# Designing a minibinder against a RelE/ParE family toxin

The target is a type II toxin-antitoxin system RelE/ParE family toxin from Acidimicrobiales.

Target sequence: MPTRSVRLRERAAADIDRAVDFYLAEADTEVALRFVDAVARAVGQISRSPQSGSLQFSYELEIPGLRVRPLARFPYLVFYVVVDDVVDVWRILHTRRDIPSAIGDQIGT

Starting binder sequence: MKKKNKKLSRDEFNFYMALYRALKRILKASGGSDPRLYEEAVRKLEKLAEEIIEELEEAEEAA

The two are predicted to dock like this:
């Protein structure tokens, strides 16, 4: 099965940086390293099986095709859509974030 | 740093570069005070570079 190309939007990249900075400040370098590893693993799984992510937020947010996949062992969710064989990663958000607000801004920018 | 041209290969590069940048920041913050963590971060950087190359080779298509 072919692996899909992955696009990481600028805000998703900033989300990674923000989480890394948080863990470096509030925990330690090992936890921050584990976070990056979890992101890489989650996106790798998405690129191999892009249709396997949950559509649970698609209906709630009224965004057809918006899928979510959680990070292993971290309270973060990867939000993405699949467009023309590309996995378009919109955000990587903490589960306790105001997700409707955070995602709404993504559409407008 | 040119990657093999495929439909959206610049986007793949941006993803792997974001992880690479994050790993380098973590490595710098470590300061070498934890040799195990330093070695692990270096290994992850190397594996990430291999994945970038492997992704391009699996595509085998020019855009």
């Amino acid at each position: 099965m072919p692996t899909r190309s992955v696009r990481l939007r600028e805000r998703a990249a900033a989300d990674i940086d923000r989480a890394v900075d948080f863990y470096l400040a509030e925990a330690d370098t090992e936890v921050a390293l584990r976070f990056v590893d979890a992101v890489a693993r989650a996106v790798g799984q998405i690129s191999r099986s892009p249709q396997s992510g949950s559509l649970q937020f698609s209906y709630e947010l009224e965004i057809p095709g918006l899928r979510v996949r959680p990070l292993a062992r971290f309270p973060y969710l990867v939000f993405y859509v699949v467009v023309d064989d590309v996995v378009d990663v919109w955000r990587i958000l903490h589960t306790r974030r105001d997700i409707p607000s955070a995602i709404g801004d993504q559409i407008g920018t | 740093m040119k990657k093999k041209n495929k439909k959206l290969s610049r986007d793949e590069f941006n993803f792997y570069m974001a992880l690479y940048r994050a790993l380098k920041r973590i490595l710098k913050a470590s300061g070498g005070s934890d040799p195990r963590l330093y070695e692990e971060a270096v290994r992850k950087l190397e594996k990430l570079a291999e994945e970038i190359i492997e992704e391009l080779e699996e595509a085998e298509e020019a855009a």

Every structure and outcome here is a computed prediction, not an experimental measurement.

## Step 1

Problem: Weaker or stronger than our baseline, the starting design: the binder with R25E?

Solution: Much weaker, by prediction. Arg25, on the binder's first helix, forms salt bridges with the target's Asp17 and Asp21 and a hydrogen bond to the Asp17 backbone. Glutamate brings a negative charge to this acidic patch, so repulsion probably explains why no reliable complex emerges. The baseline stands.

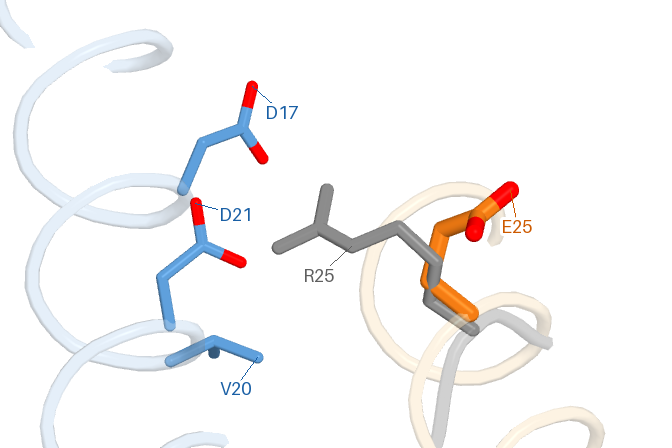
R25E beside target Asp17, Val20 and Asp21, with the old side chain gray, the new one orange and target residues blue. Each close-up shows one of several predicted models, with close polar atoms joined by dashes; the description keeps to bonds found in a majority of the models.

## Step 2

Problem: Do L19F and R25G together cost us anything in binding?

Solution: Yes, predicted binding falls sharply, and the baseline stays. The binder's Leu19 rests against target Val39 and Ala40, where phenylalanine may be too bulky. Glycine removes the Arg25 salt bridges and tends to loosen helices. The variant's placement is uncertain, and either substitution could be responsible.

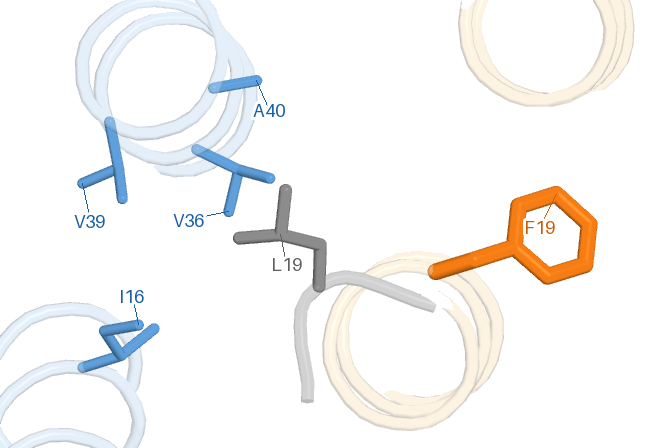
L19F, overlaid on the earlier design's pose, with target Ile16, Val36, Val39 and Ala40.

## Step 3

Problem: Would you expect I26G to improve or spoil binding?

Solution: It is predicted to spoil it badly. Ile26, on the binder's first helix, nestles among target Val20, Thr29, Ala32 and Leu33. Glycine has no side chain to cover this largely nonpolar patch, which likely explains why no convincing bound arrangement is found. We keep Ile26.

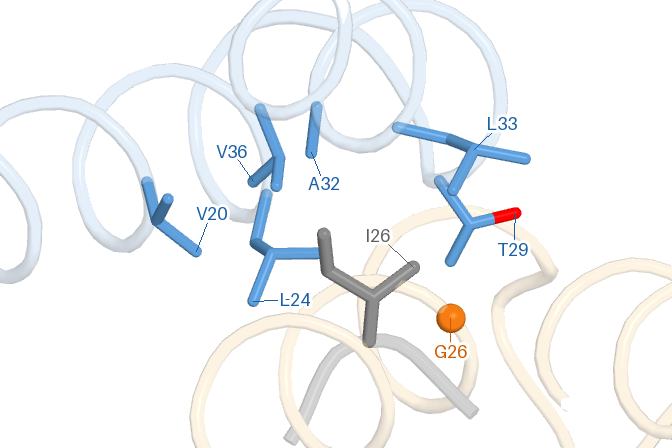
I26G, overlaid on the earlier design's pose, with target Val20, Thr29, Ala32 and Leu33.

## Step 4

Problem: Could R21E, L37Y and E40K together boost binding?

Solution: No, they reduce predicted binding, and we retain the baseline. Binder Arg21 pairs with target Asp17, and binder Glu40 with target Arg34, so the charge reversals plausibly turn attraction into repulsion. Leu37, on the binder's second helix, lies against target Thr29, Glu30 and Leu33, where tyrosine may fit poorly. The new contacts are uncertain, and we cannot separate these effects.

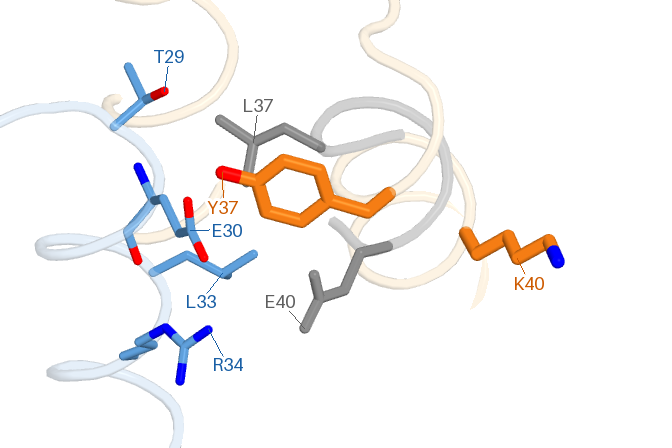
L37Y and E40K near target Thr29, Glu30, Leu33 and Arg34.

## Step 5

Problem: Can you tell whether R25K with L37V improves affinity?

Solution: Yes, predicted affinity improves, and this becomes the baseline. Binder Lys25 keeps the salt bridge to target Asp21, gives up arginine's contacts with Asp17 in this model, and leans on target Leu24. The smaller Val37 still reaches target Thr29, Glu30 and Leu33. Elsewhere, binder Lys44 no longer sits close to the similarly charged target Arg34. Better fit and less repulsion may both help, but neither substitution can take sole credit.

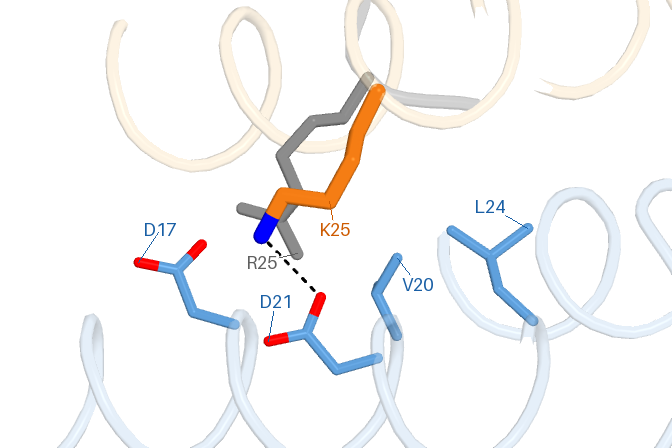
R25K beside target Asp17, Val20, Asp21 and Leu24.

## Step 6

Problem: Categorise I26W: affinity-enhancing, affinity-reducing or affinity-neutral?

Solution: Strongly affinity-reducing, as modelled. In the baseline, binder Ile26 touches target Ala32 and Leu33, whereas the tryptophan variant cannot be placed reliably. Being hydrophobic is apparently not enough: glycine seems too small for this site and tryptophan too large. Ile26 stays.

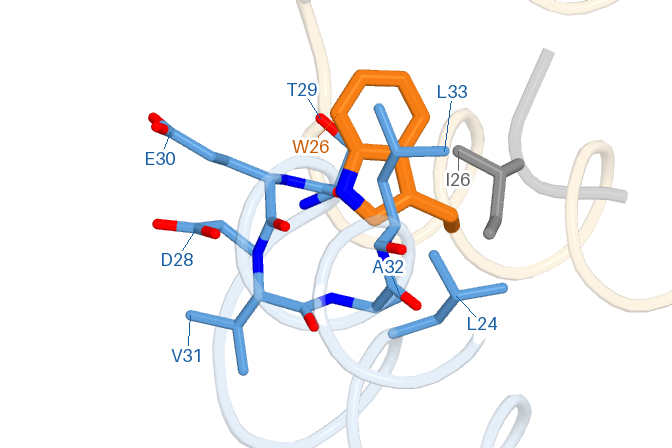
I26W, overlaid on the earlier design's pose, with target Leu24, Thr29, Ala32 and Leu33.

## Step 7

Problem: Weaker or stronger: the binder with E12A and K25Y?

Solution: Far weaker in the prediction, so neither is kept. Glu12, early in the binder's first helix, hydrogen-bonds to target Ser5, which alanine's side chain cannot do. Tyrosine lacks the charge that pairs binder Lys25 with target Asp21. No dependable complex results. Although Glu12 also changes, the outcome fits steps 1 and 2 in suggesting that position 25 needs a positive charge.

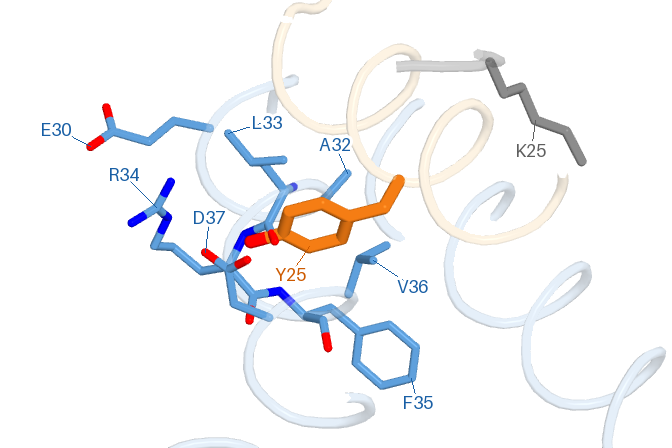
K25Y, overlaid on the earlier design's pose, with target Glu30, Leu33, Arg34 and Asp37.

## Step 8

Problem: Do K4R, L8E and A18Q cost us anything in binding?

Solution: No, they gain predicted binding, and all three enter the baseline. Ala18, on the binder's first helix, only grazes target Leu8, Ala13 and Ile16. The longer Gln18 settles against Leu8 and Ala13 and hydrogen-bonds to the Ala13 backbone and to target Asp17.

The binder's Lys4 and Leu8 have no lasting target contacts. In their place, Arg4, in a loop, hydrogen-bonds to target Ser5, and Glu8 meets target Ser5 and Val86. Binder Glu12 also gains a hydrogen bond to the backbone of target Val6, and binder Phe15 gains packing against that valine. The benefit probably comes from putting underused positions to work, though their shares are unknown.

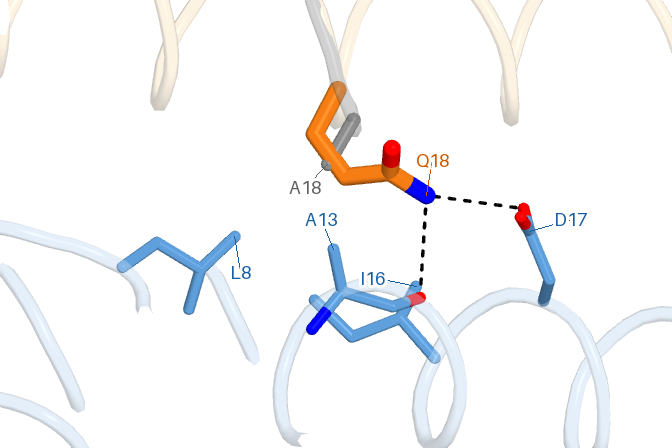
A18Q among target Leu8, Ala13, Ile16 and Asp17.

## Step 9

Problem: Is F15Y likely to improve or spoil binding?

Solution: It improves computed binding and is carried forward. On the binder's first helix, Tyr15 lies against target Val6, Leu8 and Val43, just as phenylalanine does. An aromatic ring suits these nonpolar neighbours, but the contacts do not explain why the added hydroxyl helps.

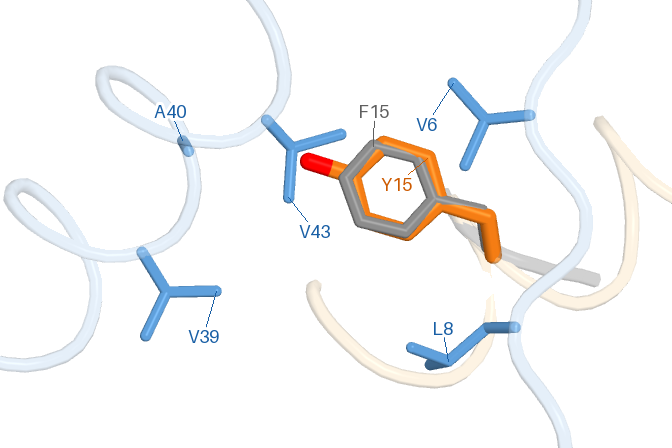
F15Y among target Val6, Leu8, Val39, Ala40 and Val43.

## Step 10

Problem: Could S30N boost the binder's hold on the target?

Solution: Yes, it boosts predicted binding, giving a new baseline. Ser30, at the end of the binder's first helix, touches target Thr29. Asparagine keeps that contact and adds a hydrogen bond, a plausible source of the gain. The surroundings shift too: binder Ile26 regains contact with Thr29, binder Val37 loses target Leu33, and binder Asp34 comes near the likewise negative target Glu30.

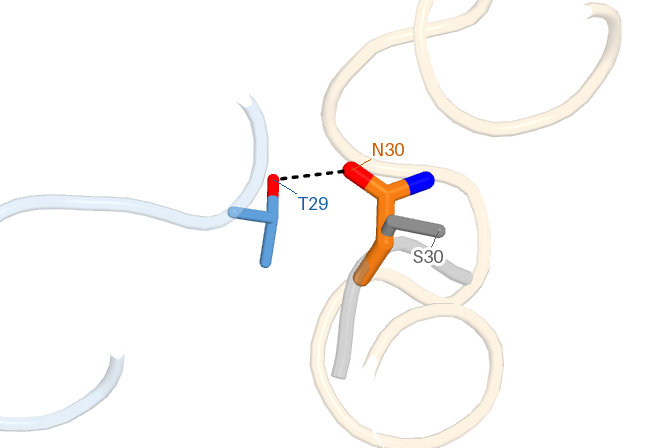
S30N beside target Thr29.

## Step 11

Problem: Would you say that I26D improves affinity?

Solution: No, modelled affinity drops steeply, and the baseline is unchanged. Aspartate is close to isoleucine in size, but burying its charge among target Val20, Thr29, Ala32 and Leu33 would mean shedding water with no positive partner in return. That cost may be why no credible binding mode appears.

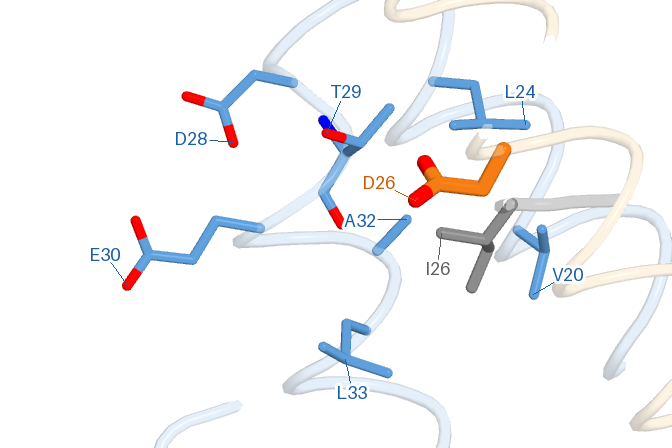
I26D, overlaid on the earlier design's pose, with target Val20, Thr29, Ala32 and Leu33.

## Step 12

Problem: How would you categorise K7Q with K44M: affinity-enhancing, affinity-reducing or affinity-neutral?

Solution: About affinity-neutral, by prediction, so we keep the baseline. Binder Lys7 sits near the positive target Arg7, while Gln7 avoids that repulsion but makes no persistent contact. On the binder's second helix, Lys44 touches target Leu33 and forms a salt bridge with Asp37. Met44 touches both without the charge pairing. A gain and a loss may cancel, or both may be minor.

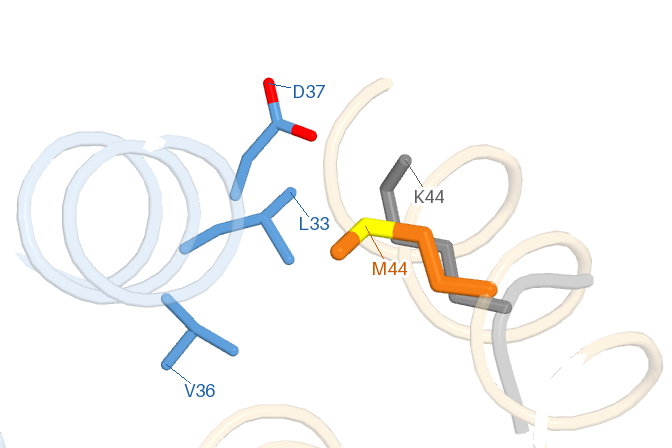
K44M near target Leu33, Val36 and Asp37.

## Step 13

Problem: Weaker or stronger: the binder with Y15W, A29L and K44Y?

Solution: Much weaker, as computed, and none is adopted. Each enlarges a binder residue already in contact with the target: Tyr15 against Val6, Leu8 and Val43, Ala29 against Leu24, and Lys44 against Leu33. Tyr44 also cannot form the salt bridge to target Asp37, although step 12 suggests that loss is tolerable. Crowding is a reasonable guess, but without a trustworthy complex we cannot locate it.

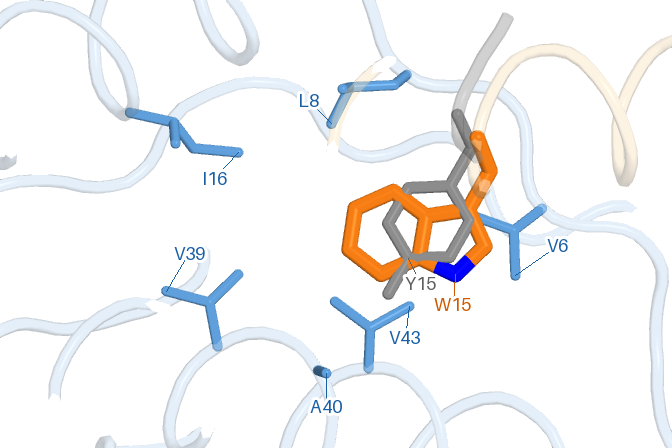
Y15W among target Val6, Leu8, Ile16, Val39, Ala40 and Val43.

## Step 14

Problem: Does I26V cost us anything in binding?

Solution: No evident cost, as predicted binding holds about level. Binder Val26 loses target Val20 but keeps Thr29, Ala32 and Leu33, while binder Ala22 picks up target Val36. Valine is branched and nonpolar like isoleucine, which probably explains why it is tolerated where glycine, tryptophan and aspartate are not. With no clear gain, the baseline keeps Ile26.

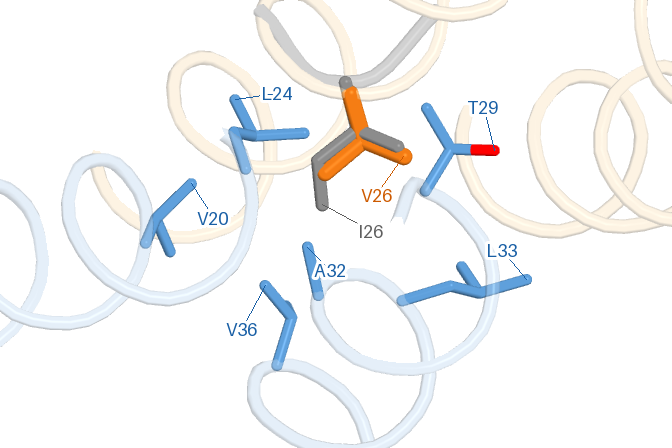
I26V among target Val20, Thr29, Ala32, Leu33 and Val36.

## Step 15

Problem: Do you expect P35K to improve or spoil binding?

Solution: It seems to do neither in the model. At the start of the binder's second helix, neither Pro35 nor Lys35 makes sustained contact with the target, so the interface presumably feels little difference. Pro35 stays.

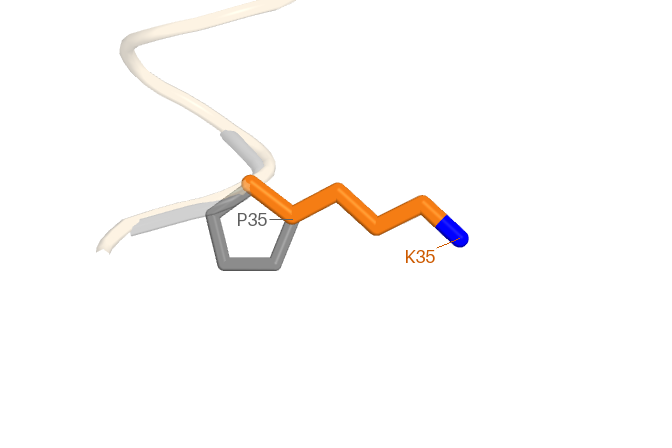
P35K, with no target residue close enough to be drawn.

## Step 16

Problem: Could R4L, V37Y and E40Y together boost binding?

Solution: No, they greatly reduce predicted binding, and the baseline stands. Binder position 4 now only brushes target Ser5, whether arginine or leucine. Val37 touches target Thr29 and Glu30, whereas Tyr37 adds a hydrogen bond to Glu30 but loses Thr29. Tyr40 stays against target Leu33 but forfeits the salt bridge from Glu40 to target Arg34.

Elsewhere, binder Glu12 loses packing against target Val6, binder Ile26 gains target Leu24, and binder Asp34 is no longer near target Glu30. The lost salt bridge and packing may outweigh the gains, though no substitution is tested alone.

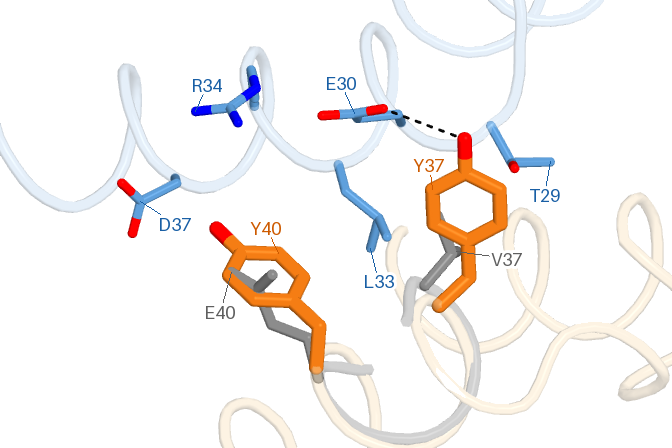
V37Y and E40Y near target Thr29, Glu30, Leu33, Arg34 and Asp37.

## What this target wants from a binder

The best design is the baseline from step 10. It carries K4R, L8E, F15Y, A18Q, R25K, S30N and L37V, and is predicted to bind far better than the start, with a confidently modelled interface.

Final binder sequence: MKKRNKKESRDEFNYYMQLYRALKKILKANGGSDPRVYEEAVRKLEKLAEEIIEELEEAEEAA

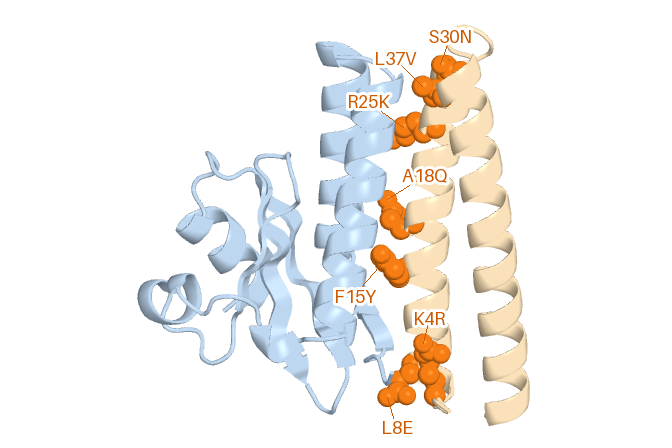
The whole final complex, with the target pale blue, the binder pale orange and side chains that differ from the start as orange spheres.

The predictions favor a first helix anchored by neighbouring binder positions 25 and 26. Position 25 wants a positive side chain facing target Asp17 and Asp21, both of which Lys25 pairs with in the final model. Position 26 wants a medium-sized, branched nonpolar residue, isoleucine or valine, against the patch around target Ala32 and Leu33.

Along the same helix, they favor Tyr15 against target Val6, Leu8 and Val43, and Asn30 hydrogen-bonding to target Thr29. Binder Gln18 and Glu12 add hydrogen bonds to the target's backbone. On the second helix, the favored design has a compact Val37, with Glu40 and Lys44 opposite target Arg34 and Asp37. Support for these last five positions comes only from combined substitutions, and Lys44 appears replaceable by methionine, at least alongside K7Q.

The predictions argue against removing the positive charge at binder position 25 or placing glycine, tryptophan or aspartate at 26. Less directly, they also disfavor reversing charges that form salt bridges, and adding several bulky side chains where the surfaces already meet.